This site on a Thermoprotei holo-[acyl-carrier-protein] synthase posed a problem of mixed chemistry. Its largely helical surface set arginines and glutamates among aliphatic and aromatic side chains, so a nanobody had to cover greasy patches while accommodating the charges beside them. All structures and effects on binding here were computed from models, not measured.

Target sequence: MGGRLILGVGVDIESVSRLRNIRASVRERMINRILTDKEKAYCLGRVDPYPCIVARFCVKEAFVKALGIKDSWSIPFRDVEVLGRPPTLSARGKAKEILDKLGAKKIHISLSHTSDYAVAMVIIEG

Starting nanobody: QVQLQESGGGLVQPGGSLRLSCAASGDISRILFMGWYRQSPGKQRELVATIFRSPGLDHVYSVKGRFTISRENAKNAWYLQMNSLKPEDTGVYYCHALSMSGTESWGQGTQVTVSS

Predicted complex (target, then binder):
Amino acid sequence: MGGRLILGVGVDIESVSRLRNIRASVRERMINRILTDKEKAYCLGRVDPYPCIVARFCVKEAFVKALGIKDSWSIPFRDVEVLGRPPTLSARGKAKEILDKLGAKKIHISLSHTSDYAVAMVIIEG
Amino acid sequence: QVQLQESGGGLVQPGGSLRLSCAASGDISRILFMGWYRQSPGKQRELVATIFRSPGLDHVYSVKGRFTISRENAKNAWYLQMNSLKPEDTGVYYCHALSMSGTESWGQGTQVTVSS
């Protein structure tokens, strides 16, 4: 029996108001590249979808930071999915391969937002 | 802040090739799209090519298949390979980055001249 180990920690913060104010076509391209279809449907069902969307951006960035790998851009954003209440992170594809190689057993996430900012933290436990 | 530096522009004969380079420095972890715009004489700046930083269903834009964008993540750089150049490709070429926040960053521009 070994103790629990923190394999990595990541945090990210992002402006919600800036996402509201960029050109709509650019915003749609960003959302479609970053969110899964389920995440998009969930967030767009909310009265104000943008804090939900930006918080998921933050979780995915924090996750990549927590992995601590040299080529973090090799991981598709859509390999990571954040759903549920409370939200949990699931991984597939390249993201899952890296987690398996690291010996990750649990992934903890927390996120919060205002109308202006969203923040997320990811802890990878082995 | 992201800083962008272009290189590789110049004078070339019709049918020739050029390779433009863009080096990014500063807060590059926030870059989401990397790309190239151009401004021909008497025209508005237009998108030439863009690439999304992570793999997946990304869209690479090229001028009638003659231009190819590529990137080198280890060097924080991206490139525009311009083949079969024509006089109408003459203009100032700008490298461009769009951050996750929606902030745009631009290089100073490099002149490309295709003369007969």

Numbering is sequential along each chain, with no antibody scheme. Swapped residues belong to the binder, and their contact partners to the target.

The first design made the swap Gly102Phe in CDR3, where glycine had only grazed Ile22. It was predicted to be a stronger binder than the starting nanobody and became the current lead. The ring lay against Arg18, Leu19, Met30, Val54 and Phe57, probably filling a hydrophobic hollow. The pose also shifted, giving binder Tyr37 hydrogen bonds to Arg23 and Arg29.

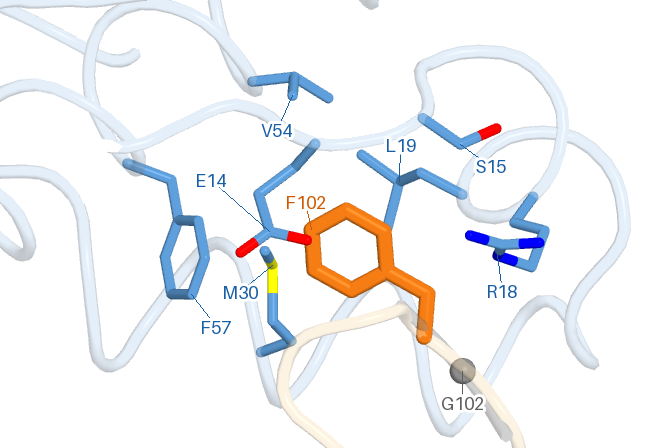
Gly102Phe near target Arg18, Leu19, Met30, Val54 and Phe57, with the old side chain gray, the new one orange and target residues blue. Dashes in these pictures mark polar contacts in a single prediction; the text counts only contacts that most of the models share.

The next design combined Ser54Ala in CDR2 with Leu98Arg and Ser101Gln in CDR3. Both serines had made only glancing contacts, while the leucine had rested on Ile22, Val26 and Met30. The complex was expected to be less stable than the current lead's. Gln101 hydrogen-bonded to Arg18 and the Ile13 backbone, but Arg98 lost Val26. Putting charge on a hydrophobic patch may have hurt, though no swap was tested alone.

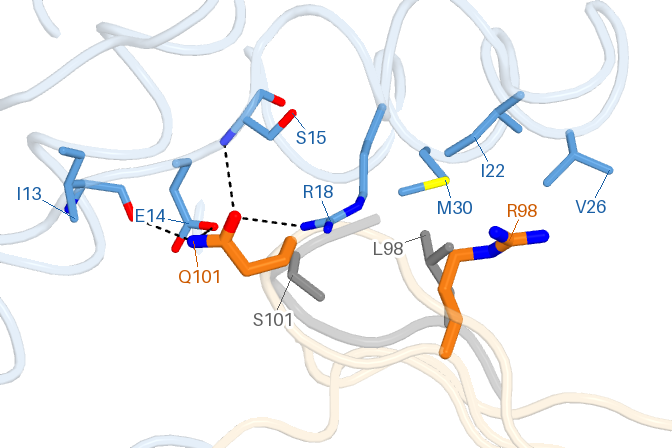
Ser101Gln and Leu98Arg with target Ile13, Glu14, Arg18, Ile22, Val26 and Met30.

Arg53Pro replaced a CDR2 arginine that had formed a salt bridge with Glu61 and leaned on Trp73 and Phe77. This variant seemed, in the model, to bind more strongly, and it became the current lead. Proline kept only Trp73, but binder Ile31 gained a backbone hydrogen bond to that tryptophan and binder Pro55 settled against it. A better-seated loop may have outweighed the lost salt bridge.

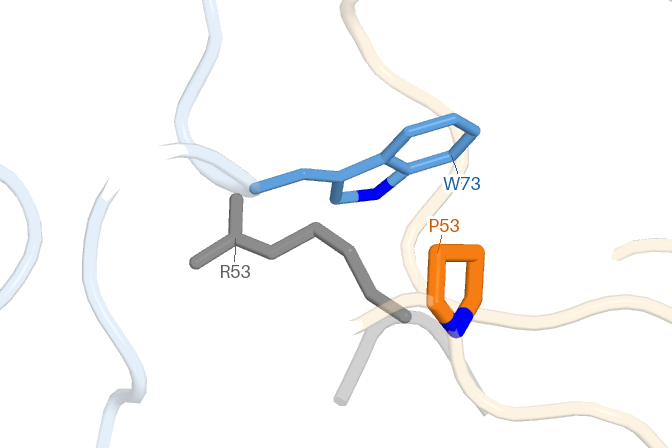
Arg53Pro beside target Trp73, with the old binder laid onto the new pose.

Phe52Lys changed a CDR2 ring that had lain against Arg33, Ile34 and Phe77. The swap was predicted to disfavor binding heavily. Lysine scarcely reached Arg33, so the likely costs were lost hydrophobic packing and a positive charge near an arginine.

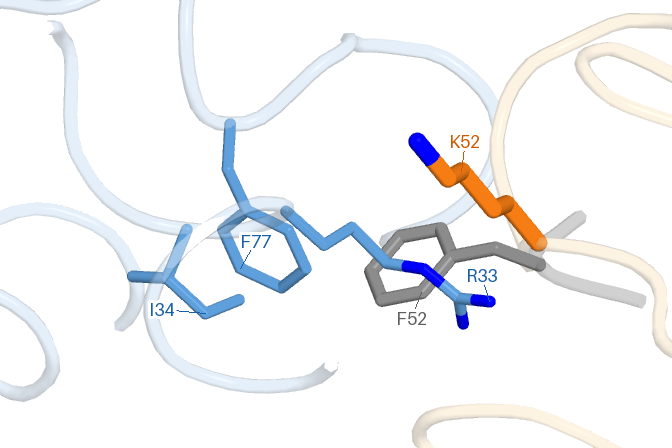
Phe52Lys with target Arg33, Ile34 and Phe77.

Phe52Asp, Ser54Asp and Met100Tyr came together, replacing that same ring, a serine skimming Trp73 and Pro76, and a CDR3 methionine on Phe57 and Ser72. The design was modelled as a weaker binder than the current lead. Asp52 formed a salt bridge with Arg29, and Tyr100 hydrogen-bonded to Trp73. These gains perhaps could not repay the packing lost at Ile34 and Phe77, though the swaps' effects could not be separated.

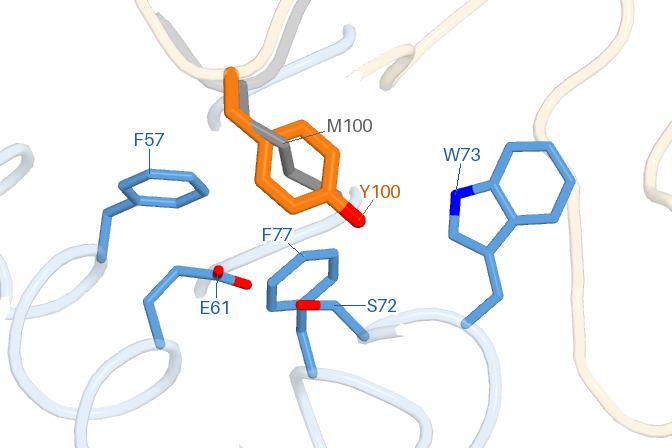
Met100Tyr with target Phe57, Glu61, Ser72, Trp73 and Phe77.

Another design joined Pro53Arg, Ser54Gly and Phe102Gly. The proline had touched Trp73, the serine had skimmed it, and the phenylalanine had occupied the hollow by Leu19. The computed complex was far less stable. Arg53 regained Glu61 and Gly54 made a backbone hydrogen bond with Trp73, but Gly102 left the hollow empty. That was the likeliest cost, given the first design.

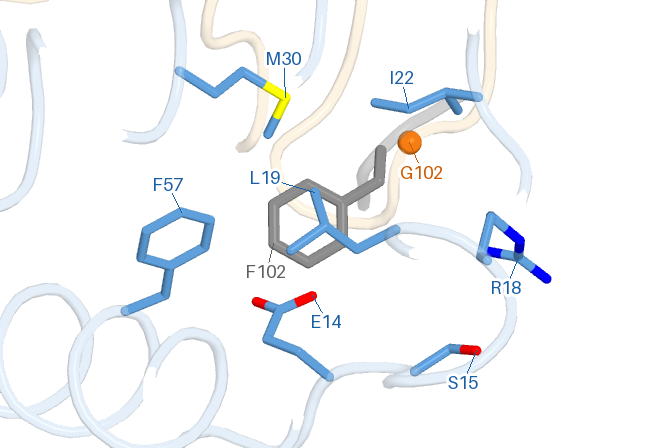
Phe102Gly with target Arg18, Leu19, Ile22, Met30 and Phe57.

Phe102Tyr added a hydroxyl to the ring that had reached Val54 and Phe57 of the target. The variant was predicted to bind much less strongly than the current lead. Tyrosine kept Arg18, Leu19 and Met30 and picked up Ile22, but lost Val54 and Phe57. The hollow apparently had no room or partner for a polar tip.

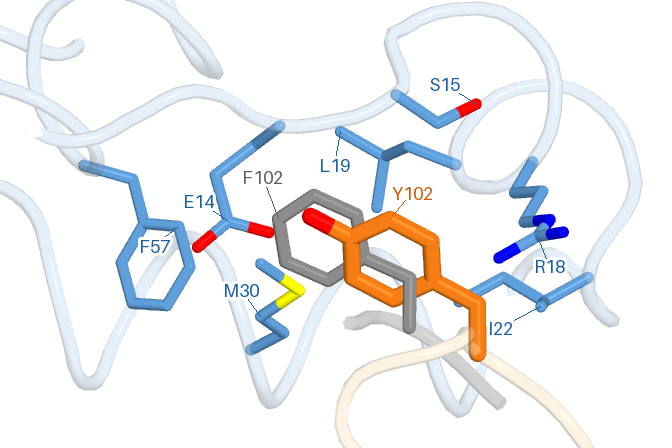
Phe102Tyr with target Arg18, Leu19, Ile22, Met30 and Phe57.

In CDR1, Phe33Ile replaced a ring spanning Val26 and Met30. This disfavored binding in the prediction. Isoleucine touched Arg29 and Met30 but missed Val26, suggesting that a short, branched side chain could not span the patch.

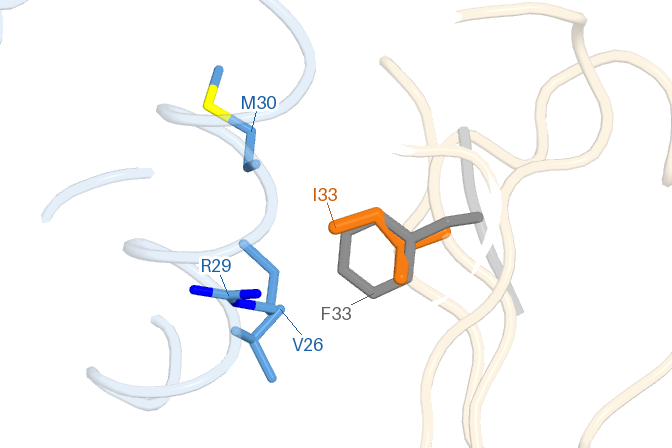
Phe33Ile with target Val26, Arg29 and Met30.

Glu104Phe removed a CDR3 glutamate that had rested on Ile22 and paired with Arg23. The design was predicted to be a far weaker binder. The model could not place it reliably, so no new contacts could be read, and loss of the salt bridge was only a plausible cause.

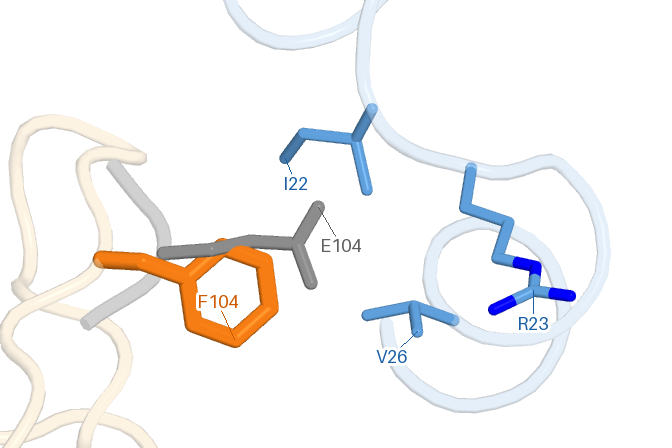
Glu104Phe with target Ile22, Arg23 and Val26.

Phe33Trp enlarged the CDR1 ring that had covered Val26 and Met30. With this swap, the complex was expected to be less stable. Tryptophan touched Val26 and Arg29 but left Met30, and binder His59 lost its hold on Arg33. The bulkier ring probably fitted less well.

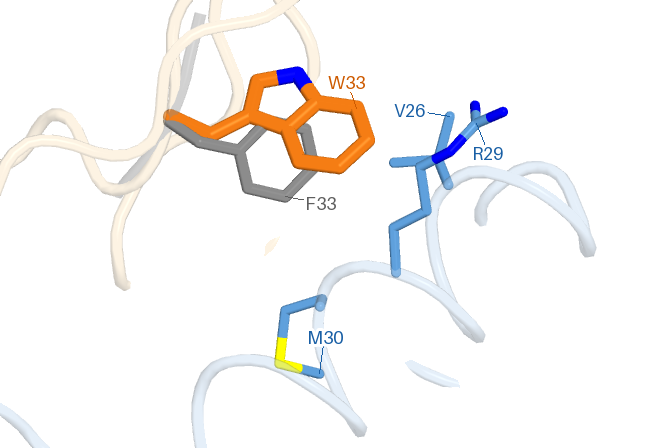
Phe33Trp with target Val26, Arg29 and Met30.

Next door, Leu32Phe replaced a leucine nestled against Met30, Ile34 and Phe77. In the model, this variant appeared to bind less strongly than the current lead. Phenylalanine kept the same partners, and although binder His96 lost Val26, the contacts offered no clear explanation.

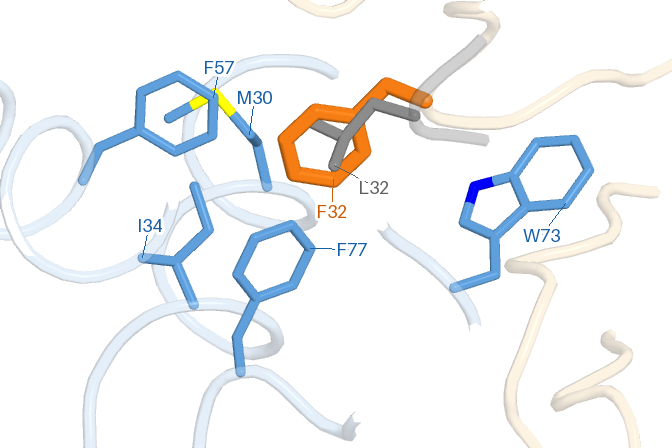
Leu32Phe with target Met30, Ile34, Phe57 and Phe77.

Phe102Leu put an aliphatic side chain where the ring had met Arg18, Leu19, Met30, Val54 and Phe57. It was computed to disfavor binding. Leucine retained only Leu19 and Phe57, so it apparently had suitable chemistry but too little bulk.

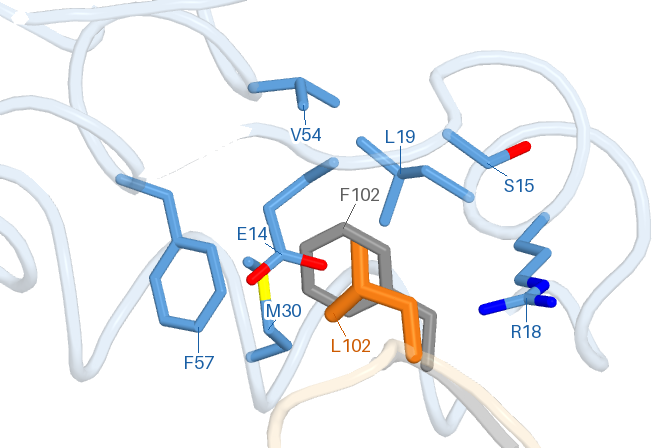
Phe102Leu with target Arg18, Leu19, Met30, Val54 and Phe57.

Ile31Leu in CDR1 was combined with Pro53Arg and Pro55Gly in CDR2. The isoleucine's backbone had hydrogen-bonded to Trp73, both prolines had touched that residue, and Pro55 had also covered Ser74, Ile75 and Pro76. The design was predicted to be a stronger binder and became the current lead. Leu31 and Gly55 made no lasting contact, but Arg53 recovered Glu61 and Phe77 and hydrogen-bonded to the Trp73 backbone. Binder Asp58 gained salt bridges with Arg29 and Arg33. Since proline had earlier outdone arginine at 53, the preference probably depended on its surroundings, perhaps on a more flexible loop, but no single swap could take the credit.

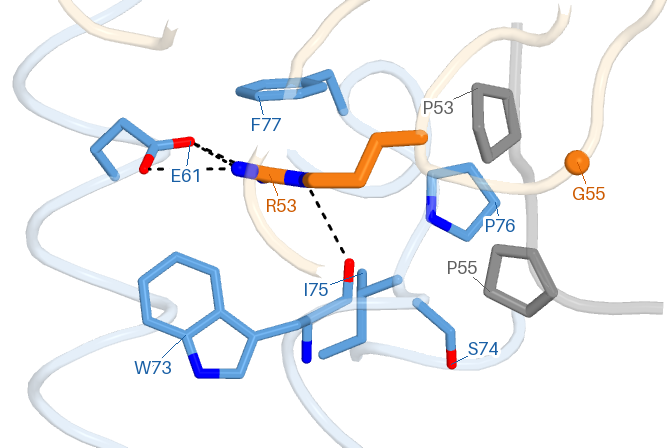
Pro53Arg and Pro55Gly with target Glu61, Trp73, Ser74, Ile75, Pro76 and Phe77.

Thr103Ile changed a CDR3 threonine that had just brushed Arg18. The complex was expected to be about as stable as before, and the current lead stayed. Isoleucine lay against Arg18, a contact that was probably too peripheral to matter.

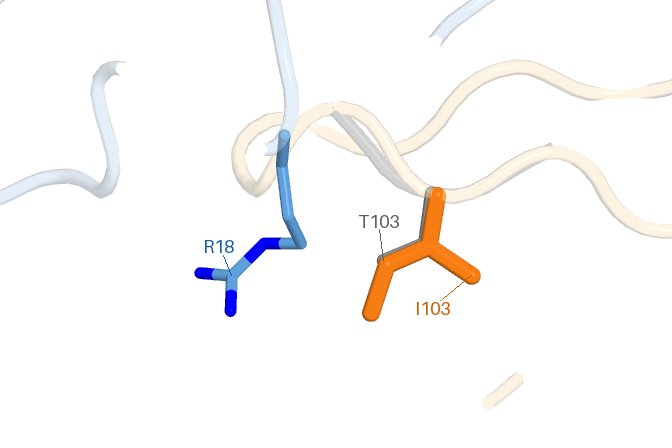
Thr103Ile beside target Arg18.

Phe33Met replaced the ring that by now covered Val26, Arg29 and Met30. The variant was predicted to bind about as strongly as the current lead and was not carried forward. Methionine kept all those partners, suggesting that reach and fit mattered more here than aromaticity.

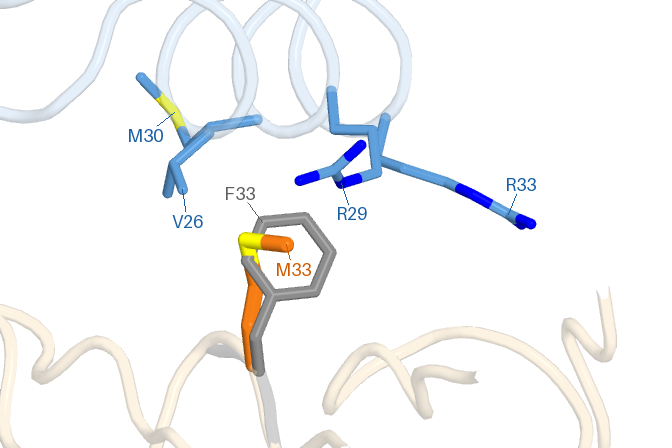
Phe33Met with target Val26, Arg29, Met30 and Arg33.

Met100Tyr was then made alone, at a methionine now resting on Trp73. Its computed influence on binding was neutral, and it was not kept. Tyrosine lay on Phe57 instead, apparently trading one aromatic partner for another of similar worth.

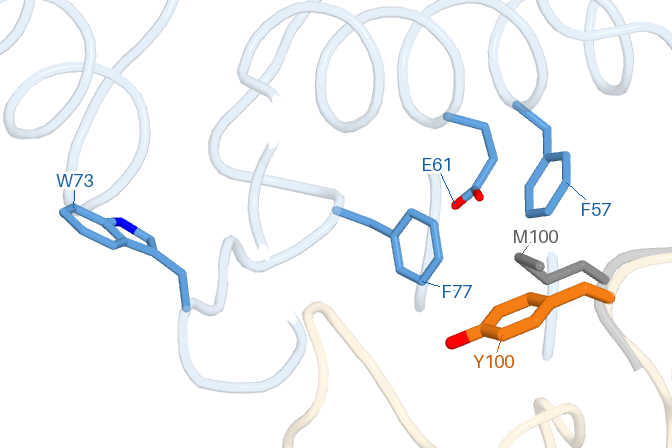
Met100Tyr with target Phe57, Glu61, Trp73 and Phe77.

Phe52Tyr, Arg53Pro and Ser54Gly rewrote a CDR2 stretch that had touched Arg33, Glu61, Trp73, Pro76 and Phe77. The design was modelled as an equally effective binder, leaving the current lead in place. Tyr52 hydrogen-bonded to Arg29, Pro53 lay on Trp73 and Phe77, and Gly54 made a backbone hydrogen bond with Trp73. Together these may have offset the lost salt bridges to Glu61 and, from binder Asp58, to Arg29.

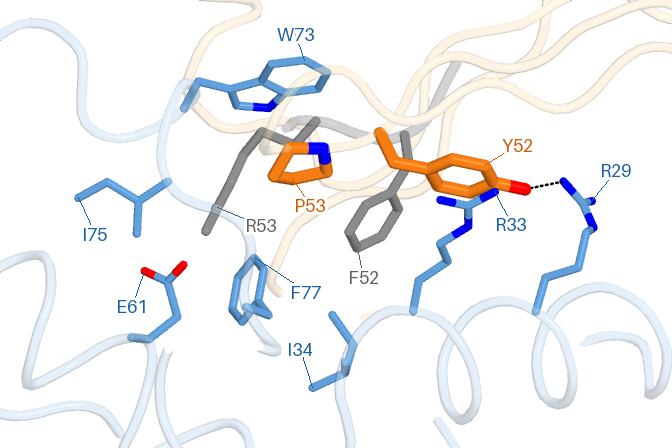
Arg53Pro and Phe52Tyr with target Arg29, Arg33, Glu61, Trp73 and Phe77.

Thr50Trp enlarged a CDR2 residue that had only skirted Arg29. The predicted complex was less stable. Tryptophan pressed against Arg29, while binder Tyr37 lost its hydrogen bond to Arg23, so the added bulk may have disturbed nearby contacts.

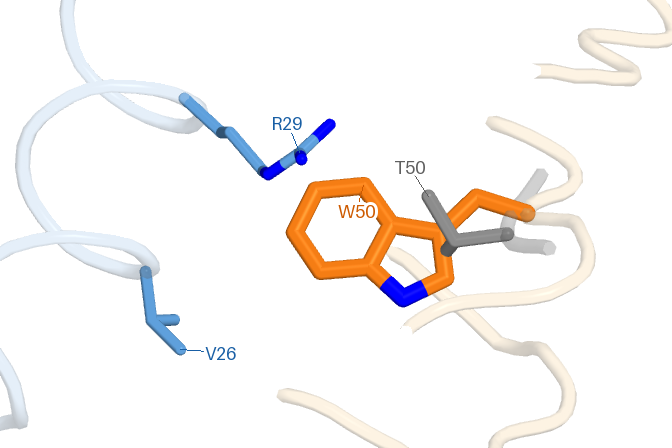
Thr50Trp with target Val26 and Arg29.

The best design overall came from the Ile31Leu, Pro53Arg and Pro55Gly combination. With arginine restored at 53, it differed from the start by Ile31Leu, Pro55Gly and Gly102Phe. It was predicted to bind far better than the starting nanobody, with a confidently modelled interface.

Final sequence: QVQLQESGGGLVQPGGSLRLSCAASGDISRLLFMGWYRQSPGKQRELVATIFRSGGLDHVYSVKGRFTISRENAKNAWYLQMNSLKPEDTGVYYCHALSMSFTESWGQGTQVTVSS

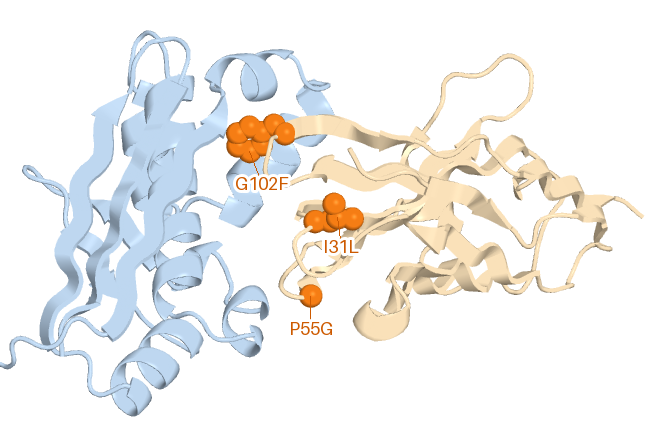
The final complex, with the target pale blue, the binder pale orange and side chains that differ from the start as orange spheres.

For this target, the predictions favored hydrophobic side chains of well-matched size, bordered by complementary charges. The clearest preference was for phenylalanine at binder position 102, against Leu19, Val54 and Phe57, where glycine, leucine and tyrosine all fared worse. Position 33 suited phenylalanine or methionine across Val26 and Met30, position 32 preferred leucine to phenylalanine, and position 52 did best with an aromatic ring beside Arg33. Binder Leu98 covered Ile22, Val26 and Met30.

Around this core, the favored design set binder Glu104 against target Arg23 and binder Asp58 against Arg29 and Arg33. Position 53 could meet Trp73 with arginine or proline, depending on its neighbors, while positions 100 and 103 tolerated the hydrophobic swaps tried. The predictions argued against lysine at 52, phenylalanine in place of Glu104 and tryptophan at 33 or 50, and less firmly against aspartate at 52 or arginine at 98.